# Refining a minibinder against SixA

The target is the phosphohistidine phosphatase SixA from an unclassified Kangiella.

Target sequence: MIIRIMRHGDAPLISGQRQLSDTGIAEAGAMAQWLSSRQSFQAMLVSPLLRAQQTANEIESVTKSQYIRLDENLLKPESDPRIATSYFEALEYSSILLVSHMPLVVNLLEAWLPGQGRYFPTAAVAELEISERGVKLLSFTSPANIDSSL

Starting minibinder: SPRELIDRLFAKVMARASEEQRAVLERLVRIAKAHAGSRRARLVIKALELLEEARESGEPSPDVQRFVRAAFRRFKKFIERELRRSSQ

Folding the sequences together gives this model.
């Protein structure tokens, strides 16, 4: 199973509401192009918060592959990572993209890979492989390091 | 042990089952024990641990309930596939 954990793009307060800035839109677009170069995903699960929904909108505008988009309350910033990781592993998809927030994205990465939790720049993506042999970090990519991603 | 947990968890369901349902459940338990080390079986074990924790502190949350349903559904589908393979 391939799981990609993504933090939403830059999202300052605009007219009293956290939403993507022009920078956040550009970040999401750049990462969407990078995601298009990777193995496709079957589903995109998105936090119901506006900034995550807007990030997913940018991903959909760039990516042309077929996948289902689902709203997911377990992707809210303060969700329990123990329950969230267990639920996402229980889904019947072979590959998924999760669009979420700090601090949850760090806590998901740490829960799947103890000791590997780290700060996510806006729009950063952690790509994981989950198999019977365990969990492996395939890459950690942000708009700043797309060309040098590991 | 995962095998002992499987026996304990199915015991209550087995006690309430009809004769027809019991025959199906016994086959399901046998296949579940054969695959007790699998990631799908570990998800079911995790689901049952979370339910046990919730009983100690109250009713399980909607998120725990959703996870439990997903884990059991996925495991059931896997077991049904293995039953069809073993009957061929």
């Amino acid at each position: 199973m391939i799981i990609r954990i993504m933090r939403h793009g830059d999202a300052p307060l605009i007219s009293g509401q956290r939403q993507l800035s022009d920078t956040g839109i550009a970040e999401a677009g750049a990462m969407a192009q990078w995601l298009s170069s990777r193995q496709s995903f079957q589903a995109m699960l998105v936090s119901p918060l506006l900034r995550a929904q807007q990030t997913a909108n940018e991903i959909e505008s760039v990516t042309k592959s077929q996948y289902i988009r689902l709203d997911e309350n377990l992707l809210k910033p303060e969700s329990d990572p123990r329950i969230a990781t267990s639920y996402f592993e229980a889904l019947e998809y072979s590959s998924i993209l999760l669009v979420s927030h700090m601090p949850l994205v760090v806590n998901l990465l740490e829960a799947w890979l103890p000791g590997q939790g780290r700060y996510f720049p806006t729009a950063a993506v952690a790509e994981l492989e989950i198999s019977e042999r365990g969990v492996k970090l395939l890459s950690f990519t942000s708009p700043a390091n797309i060309d040098s991603s590991l | 042990s995962p095998r002992e947990l499987i026996d304990r968890l199915f015991a209550k369901v087995m006690a309430r089952a009809s004769e027809e349902q019991r025959a199906v459940l016994e086959r399901l338990v046998r296949i579940a024990k054969a695959h007790a080390g699998s990631r799908r079986a570990r998800l079911v074990i995790k689901a049952l641990e979370l339910l046990e924790e919730a009983r100690e502190s109250g009713e399980p949350s909607p998120d725990v309930q959703r996870f439990v349903r997903a884990a059991f559904r996925r495991f059931k589908k896997f077991i049904e596939r293995e039953l069809r393979r073993s009957s061929q």

All structures and binding changes described here are computed predictions, not measurements.

## The helices facing target residues 82 to 90

Trial 1 makes L43F+D63G in the starting design. Binder L43, on helix 3, rests against target S86, E89 and A90, while binder D63, on helix 4, lies against target L74. The modelled interaction gets much weaker, and the binder has no reliable placement. A phenyl ring may be too bulky here, and glycine both removes a contacting side chain and tends to loosen a helix, so either could be responsible.

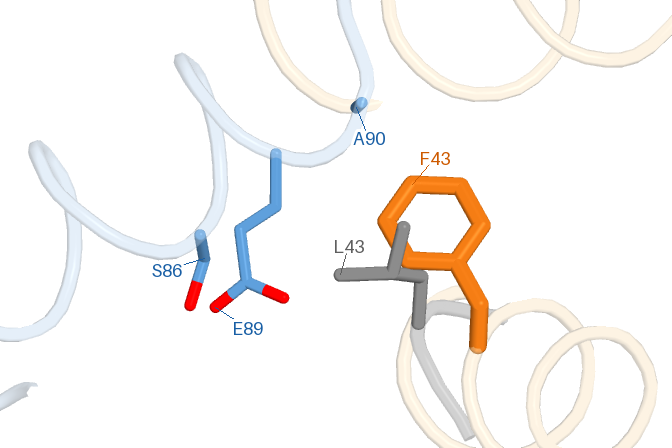
L43F laid onto the earlier design's pose, with the old side chain gray, the new one orange, and target S86, E89 and A90 blue. Each close-up shows one of several predicted models, with close polar atoms joined by dashes; some don't hold up in repeat predictions, and the text doesn't count them.

Trial 2, S38K+K46Q, changes residues with only glancing contacts: binder S38, in a loop, grazes target E132, and binder K46 brushes target R82 and S86. The variant underperforms badly in silico. Its position on the target is uncertain, and such light original contacts do not explain so large a drop.

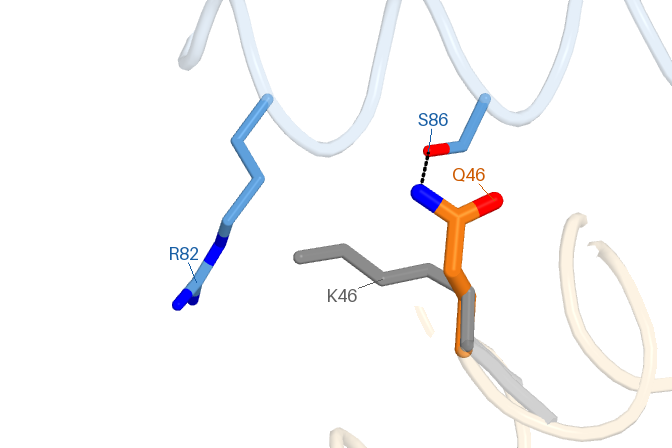
Binder mutation K46Q beside target R82 and S86.

In trial 3, L50F+A70P+A71L, binder L50 starts just within reach of target R82, binder A70 sits on target Y87, and binder A71 skims target A90. The modelled interaction weakens. F50 packs against target R82 and I83, but P70 and L71 hold no lasting contact, and binder R39 loses its salt bridge to target E89. I suspect the proline, which lacks the amide hydrogen a helix needs, though the three mutations cannot be separated.

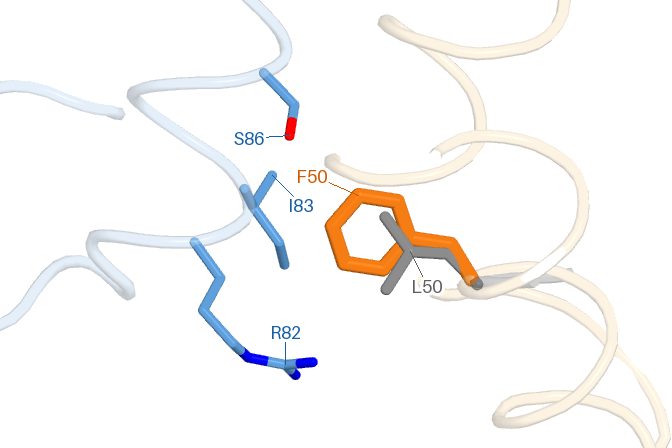
Binder mutation L50F with target R82, I83 and S86.

Trial 4 is F67Y+K77R. Binder F67 covers target S86, Y87 and A90, and binder K77 forms a salt bridge with target E92. This pair underperforms the starting design in silico. Both new side chains keep those partners, but binder V64 comes away from target I83. The added hydroxyl may shift how helix 4 sits, although the larger arginine could also contribute.

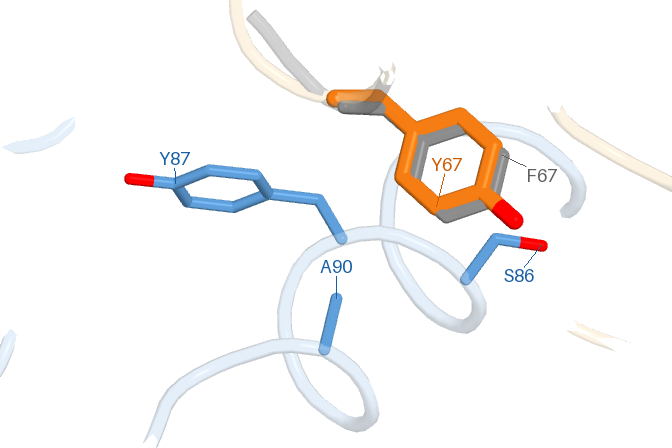
Binder mutation F67Y against target S86, Y87 and A90.

Trial 5, K46R+F67A, replaces the binder lysine that brushes target R82 and S86 and removes the ring lying across target S86, Y87 and A90. The modelled interaction gets stronger, and this variant becomes the running best. R46 hydrogen bonds to target T85 and forms a salt bridge with target E89, while A67 keeps only target Y87. Binder L50 now reaches target I83, and binder L43 leaves target A90. Removing the ring may let the helices settle differently, and the arginine adds polar bonds; this trial alone cannot say which matters.

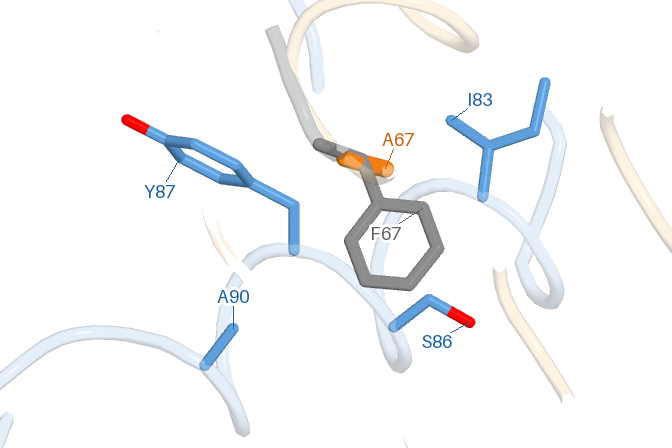
Binder mutation F67A with target I83, S86, Y87 and A90.

## The outer surface and charged rim

Trial 6 adds V24L+E52V, at binder positions on helices 2 and 3 that make no consistent contact with the target. It performs about level with the running best in silico. Neither new side chain engages the target, which probably explains the indifference, and neither is kept.

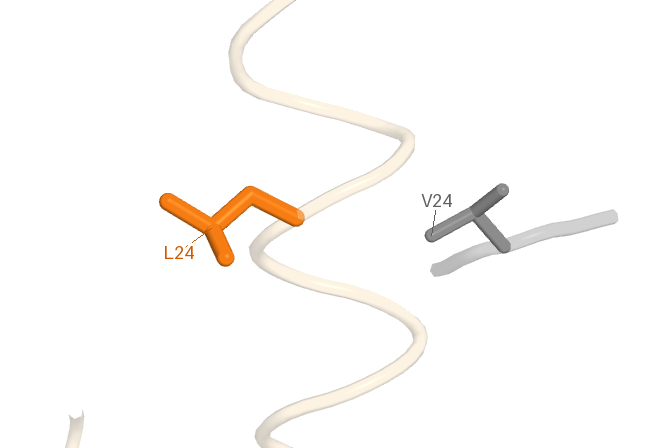
V24L, with the old binder laid onto the new pose and no target residue near enough to draw.

Trial 7, R40K+R46K, exchanges two binder arginines: R40, paired with target E132, and R46, bonded to target T85 and E89. The modelled interaction is essentially unchanged, so the running best stays. Both salt bridges go, but K46 still hydrogen bonds to target T85, bonds to the backbone of target R82, and lies along R82 and S86. Since restoring the lysine seems to cost little, F67A looks the likelier source of the gain in trial 5.

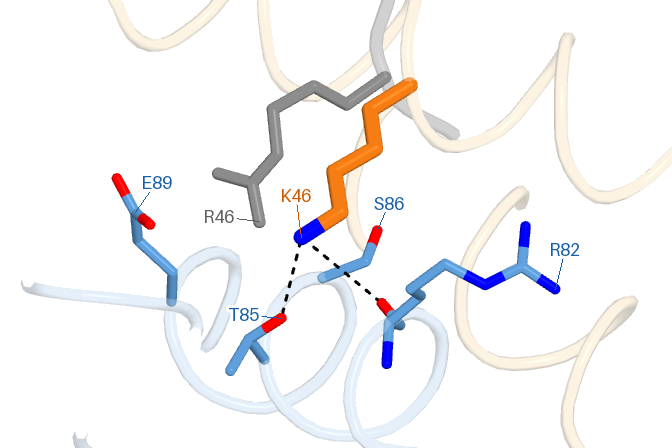
Binder mutation R46K among target R82, T85, S86 and E89.

Trial 8, R40K+R73P, again changes the partner of target E132, together with binder R73, which only grazes target E92. In silico it underperforms by a wide margin. K40 keeps a faint contact with target E132, P73 has no stable partner, and binder K77 stops packing against target E92. Because R40K is tolerated in trial 7, the likely cause is proline distorting helix 4.

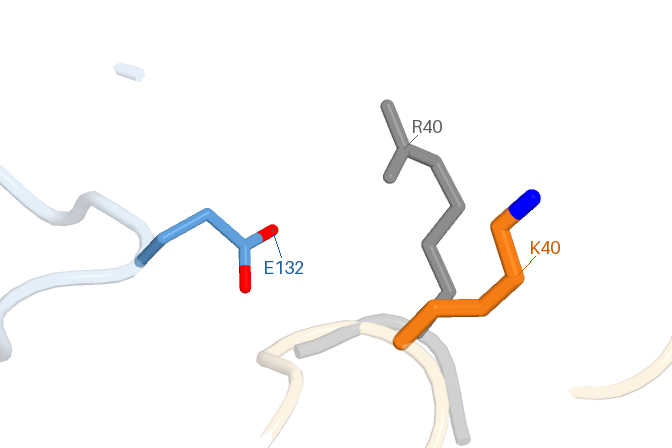
Binder mutation R40K next to target E132.

## The central packing and helix 1

Trial 9 tests L50V+A70S. Binder L50 is seated on target R82 and I83, and binder A70 on target Y87. The modelled interaction becomes far weaker. V50 and S70 retain those neighbours, yet binder V64 loses target I83 and binder K77 loses its packing on target E92. Valine is shorter than leucine, serine is more polar than alanine, and both are poorer helix formers, so either might disturb the fit.

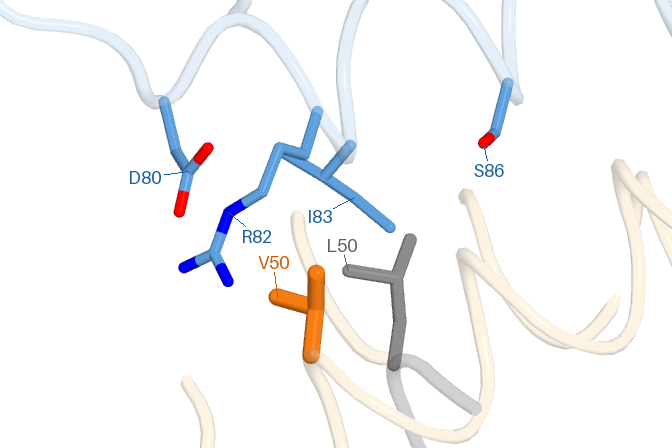
Binder mutation L50V with target D80, R82, I83 and S86.

Trial 10, D7E+R8D, moves to binder helix 1, where neither residue has a steady target partner. The modelled interaction holds about steady, and the mutations are not carried forward. E7 and D8 also stay clear of the target, presumably why even a charge reversal makes so little difference.

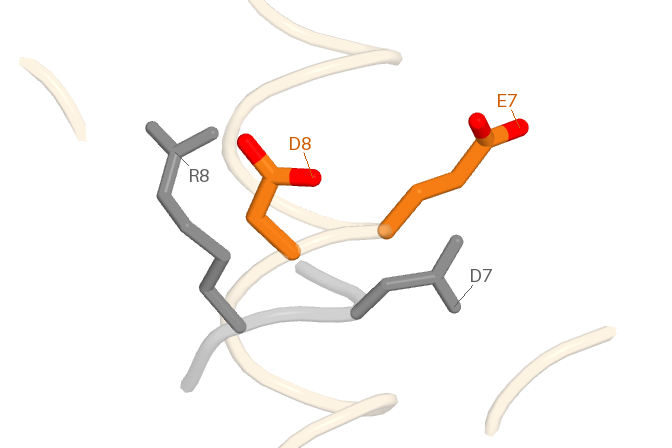
Binder mutations D7E+R8D, with no target residue close enough to show.

## The edges at target R82 and E132

Trial 11 combines S38A+R42K+L50R. Binder S38 and R42 lightly touch target E132, with R42 also skimming target S131, while binder L50 rests on target R82 and I83. The variant greatly underperforms in silico, leaving no dependable arrangement to inspect. Arginine at position 50 would put a positive charge beside target R82 and against hydrophobic I83, a plausible cause, though not one tested alone.

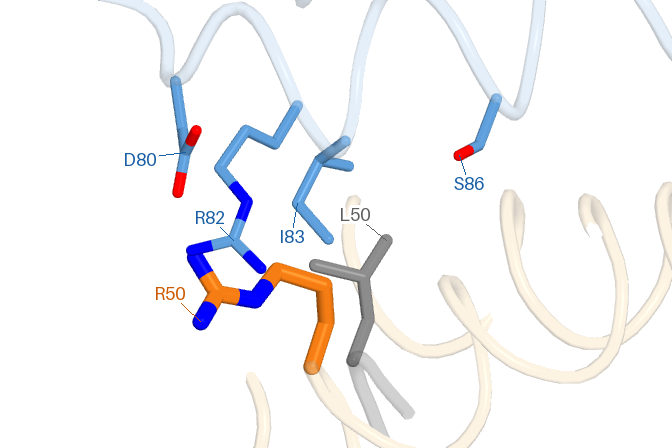
Binder mutation L50R near target D80, R82, I83 and S86.

Trial 12 is R39P+E53S. Binder R39 forms a salt bridge with target E89, leans on target S131 and makes a backbone hydrogen bond to target E132; binder E53 pairs with target R82. Here the modelled interaction gets weaker. P39 merely rests against target E132, and S53 makes no lasting contact. Losing polar anchors at both ends of helix 3 probably accounts for the decline, in unknown shares.

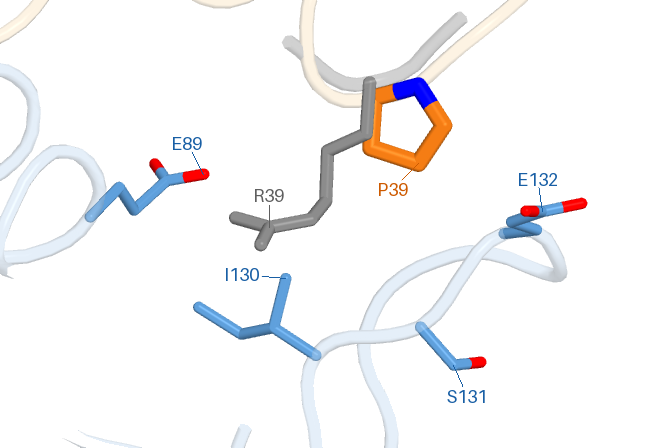
Binder mutation R39P with target E89, I130, S131 and E132.

Trial 13 makes S1M+I31V+R46K. Binder S1 and I31 have no steady target contacts, whereas binder R46 bonds to target T85 and E89. The variant roughly matches the running best in silico and is not kept. K46 again reaches target T85 and packs along R82 and S86, further suggesting that either long basic residue serves here.

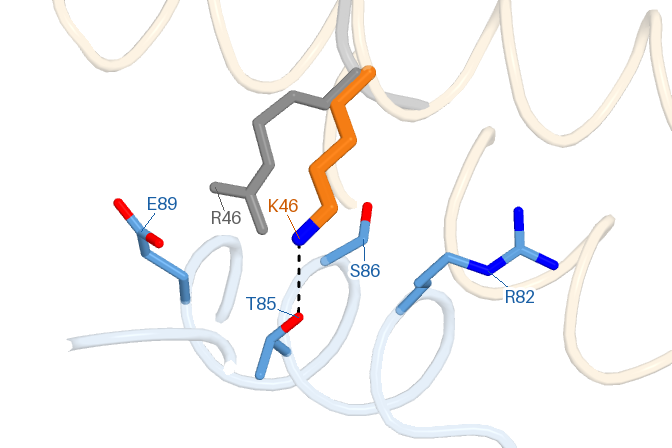
Binder mutation R46K beside target R82, T85, S86 and E89.

Trial 14 introduces R40Y+E53Q+L83E. Binder R40 and E53 form salt bridges with target E132 and R82 respectively, and binder L83 has no regular target partner. This variant outperforms the running best in silico and replaces it. Y40 only brushes target E132, Q53 hydrogen bonds to target R82, and binder E83 remains off the interface. Binder R74 also loses its hydrogen bond to the backbone of target L91. These contacts do not explain the gain, and no single mutation can be credited.

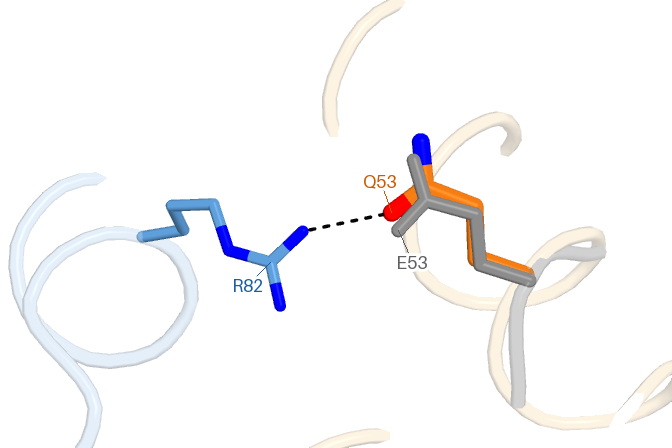
Binder mutation E53Q facing target R82.

## Around target Y87 and the loop at E92

Trial 15 is A47I+L50F+R66F. Binder A47 just meets target S86, and binder L50 sits on target R82 and I83. Binder R66 forms a salt bridge with target E72 and both packs against and hydrogen bonds to target Y87. The modelled interaction weakens sharply, with no trustworthy placement of the binder. Phenylalanine cannot replace the arginine's polar bonds, and the extra bulk on helix 3 may crowd the target helix.

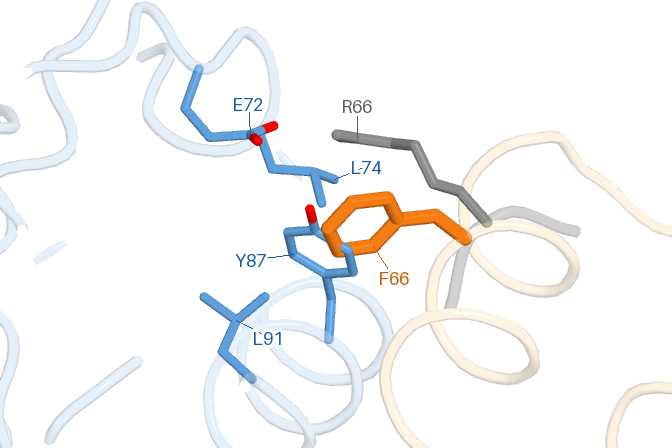
R66F laid onto the earlier design's pose, with target E72, L74, Y87 and L91.

Trial 16, Q53E+R74K, changes binder Q53, hydrogen bonded to target R82, and binder R74, which lies against target A90. Performance in silico is about the same, and the running best stands. E53 regains its salt bridge, while K74 bonds to the backbone of target E89 and L91 and packs against A90 and E92. Added contacts evidently need not strengthen the prediction. The result also hints that glutamine 53 is not the main source of the gain in trial 14, unless K74 compensates for its loss.

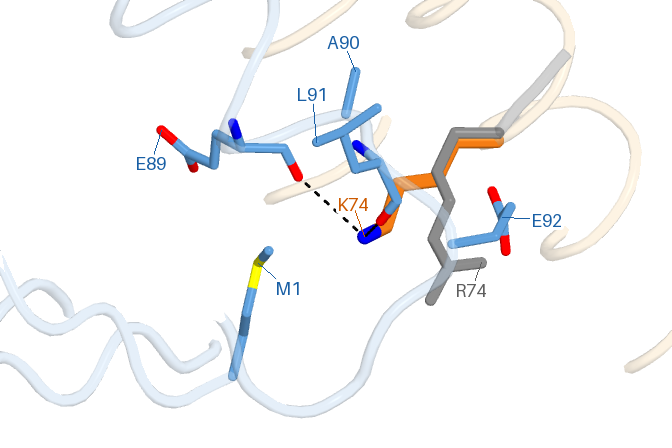
Binder mutation R74K with target M1, E89, A90, L91 and E92.

## The whole interface

The best design is the one from trial 14. It carries R40Y+K46R+E53Q+F67A+L83E and far outperforms the starting design in silico.

Final sequence: SPRELIDRLFAKVMARASEEQRAVLERLVRIAKAHAGSRYARLVIRALELLEQARESGEPSPDVQRAVRAAFRRFKKFIEREERRSSQ

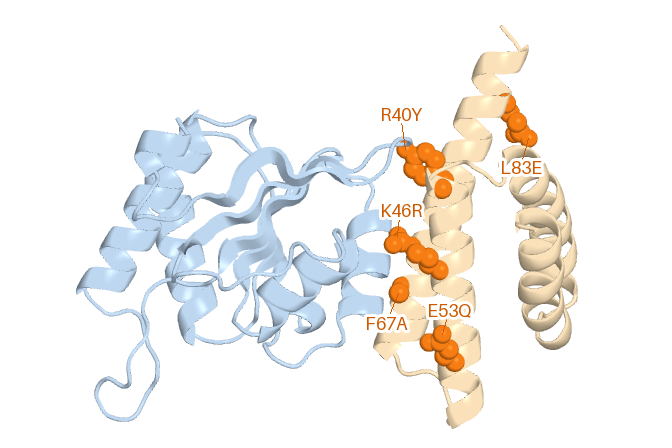
The final complex, with the target pale blue, the binder pale orange, and side chains that differ from the start as orange spheres.

The predictions favor two binder helices laid against target residues 82 to 90, with modestly sized nonpolar side chains at the centre. Binder L50 and V64 cover target I83, binder L43 rests on target E89, and binder A67 and A70 meet target Y87. Alanine appears preferable to an aromatic ring at 67. Leucine is the safest choice at 50, since every variant replacing it underperforms in silico, although always alongside other mutations.

Around that centre, the predictions favor long polar side chains. Binder R39 pairs with target E89 and reaches target I130 to E132, while binder R66 engages target E72 and Y87, and binder K77 lies against target E92. Arginine or lysine seems acceptable at binder positions 46 and 74, and glutamine or glutamate at 53, opposite target R82.

The predictions argue against proline in the contacting helices, extra bulk in the central packing, positive charge at binder position 50, and stripping the polar anchors at binder positions 39, 53 and 66, though each warning rests on combined mutations. The tested positions on binder helices 1 and 2, away from the target, appear tolerant of change.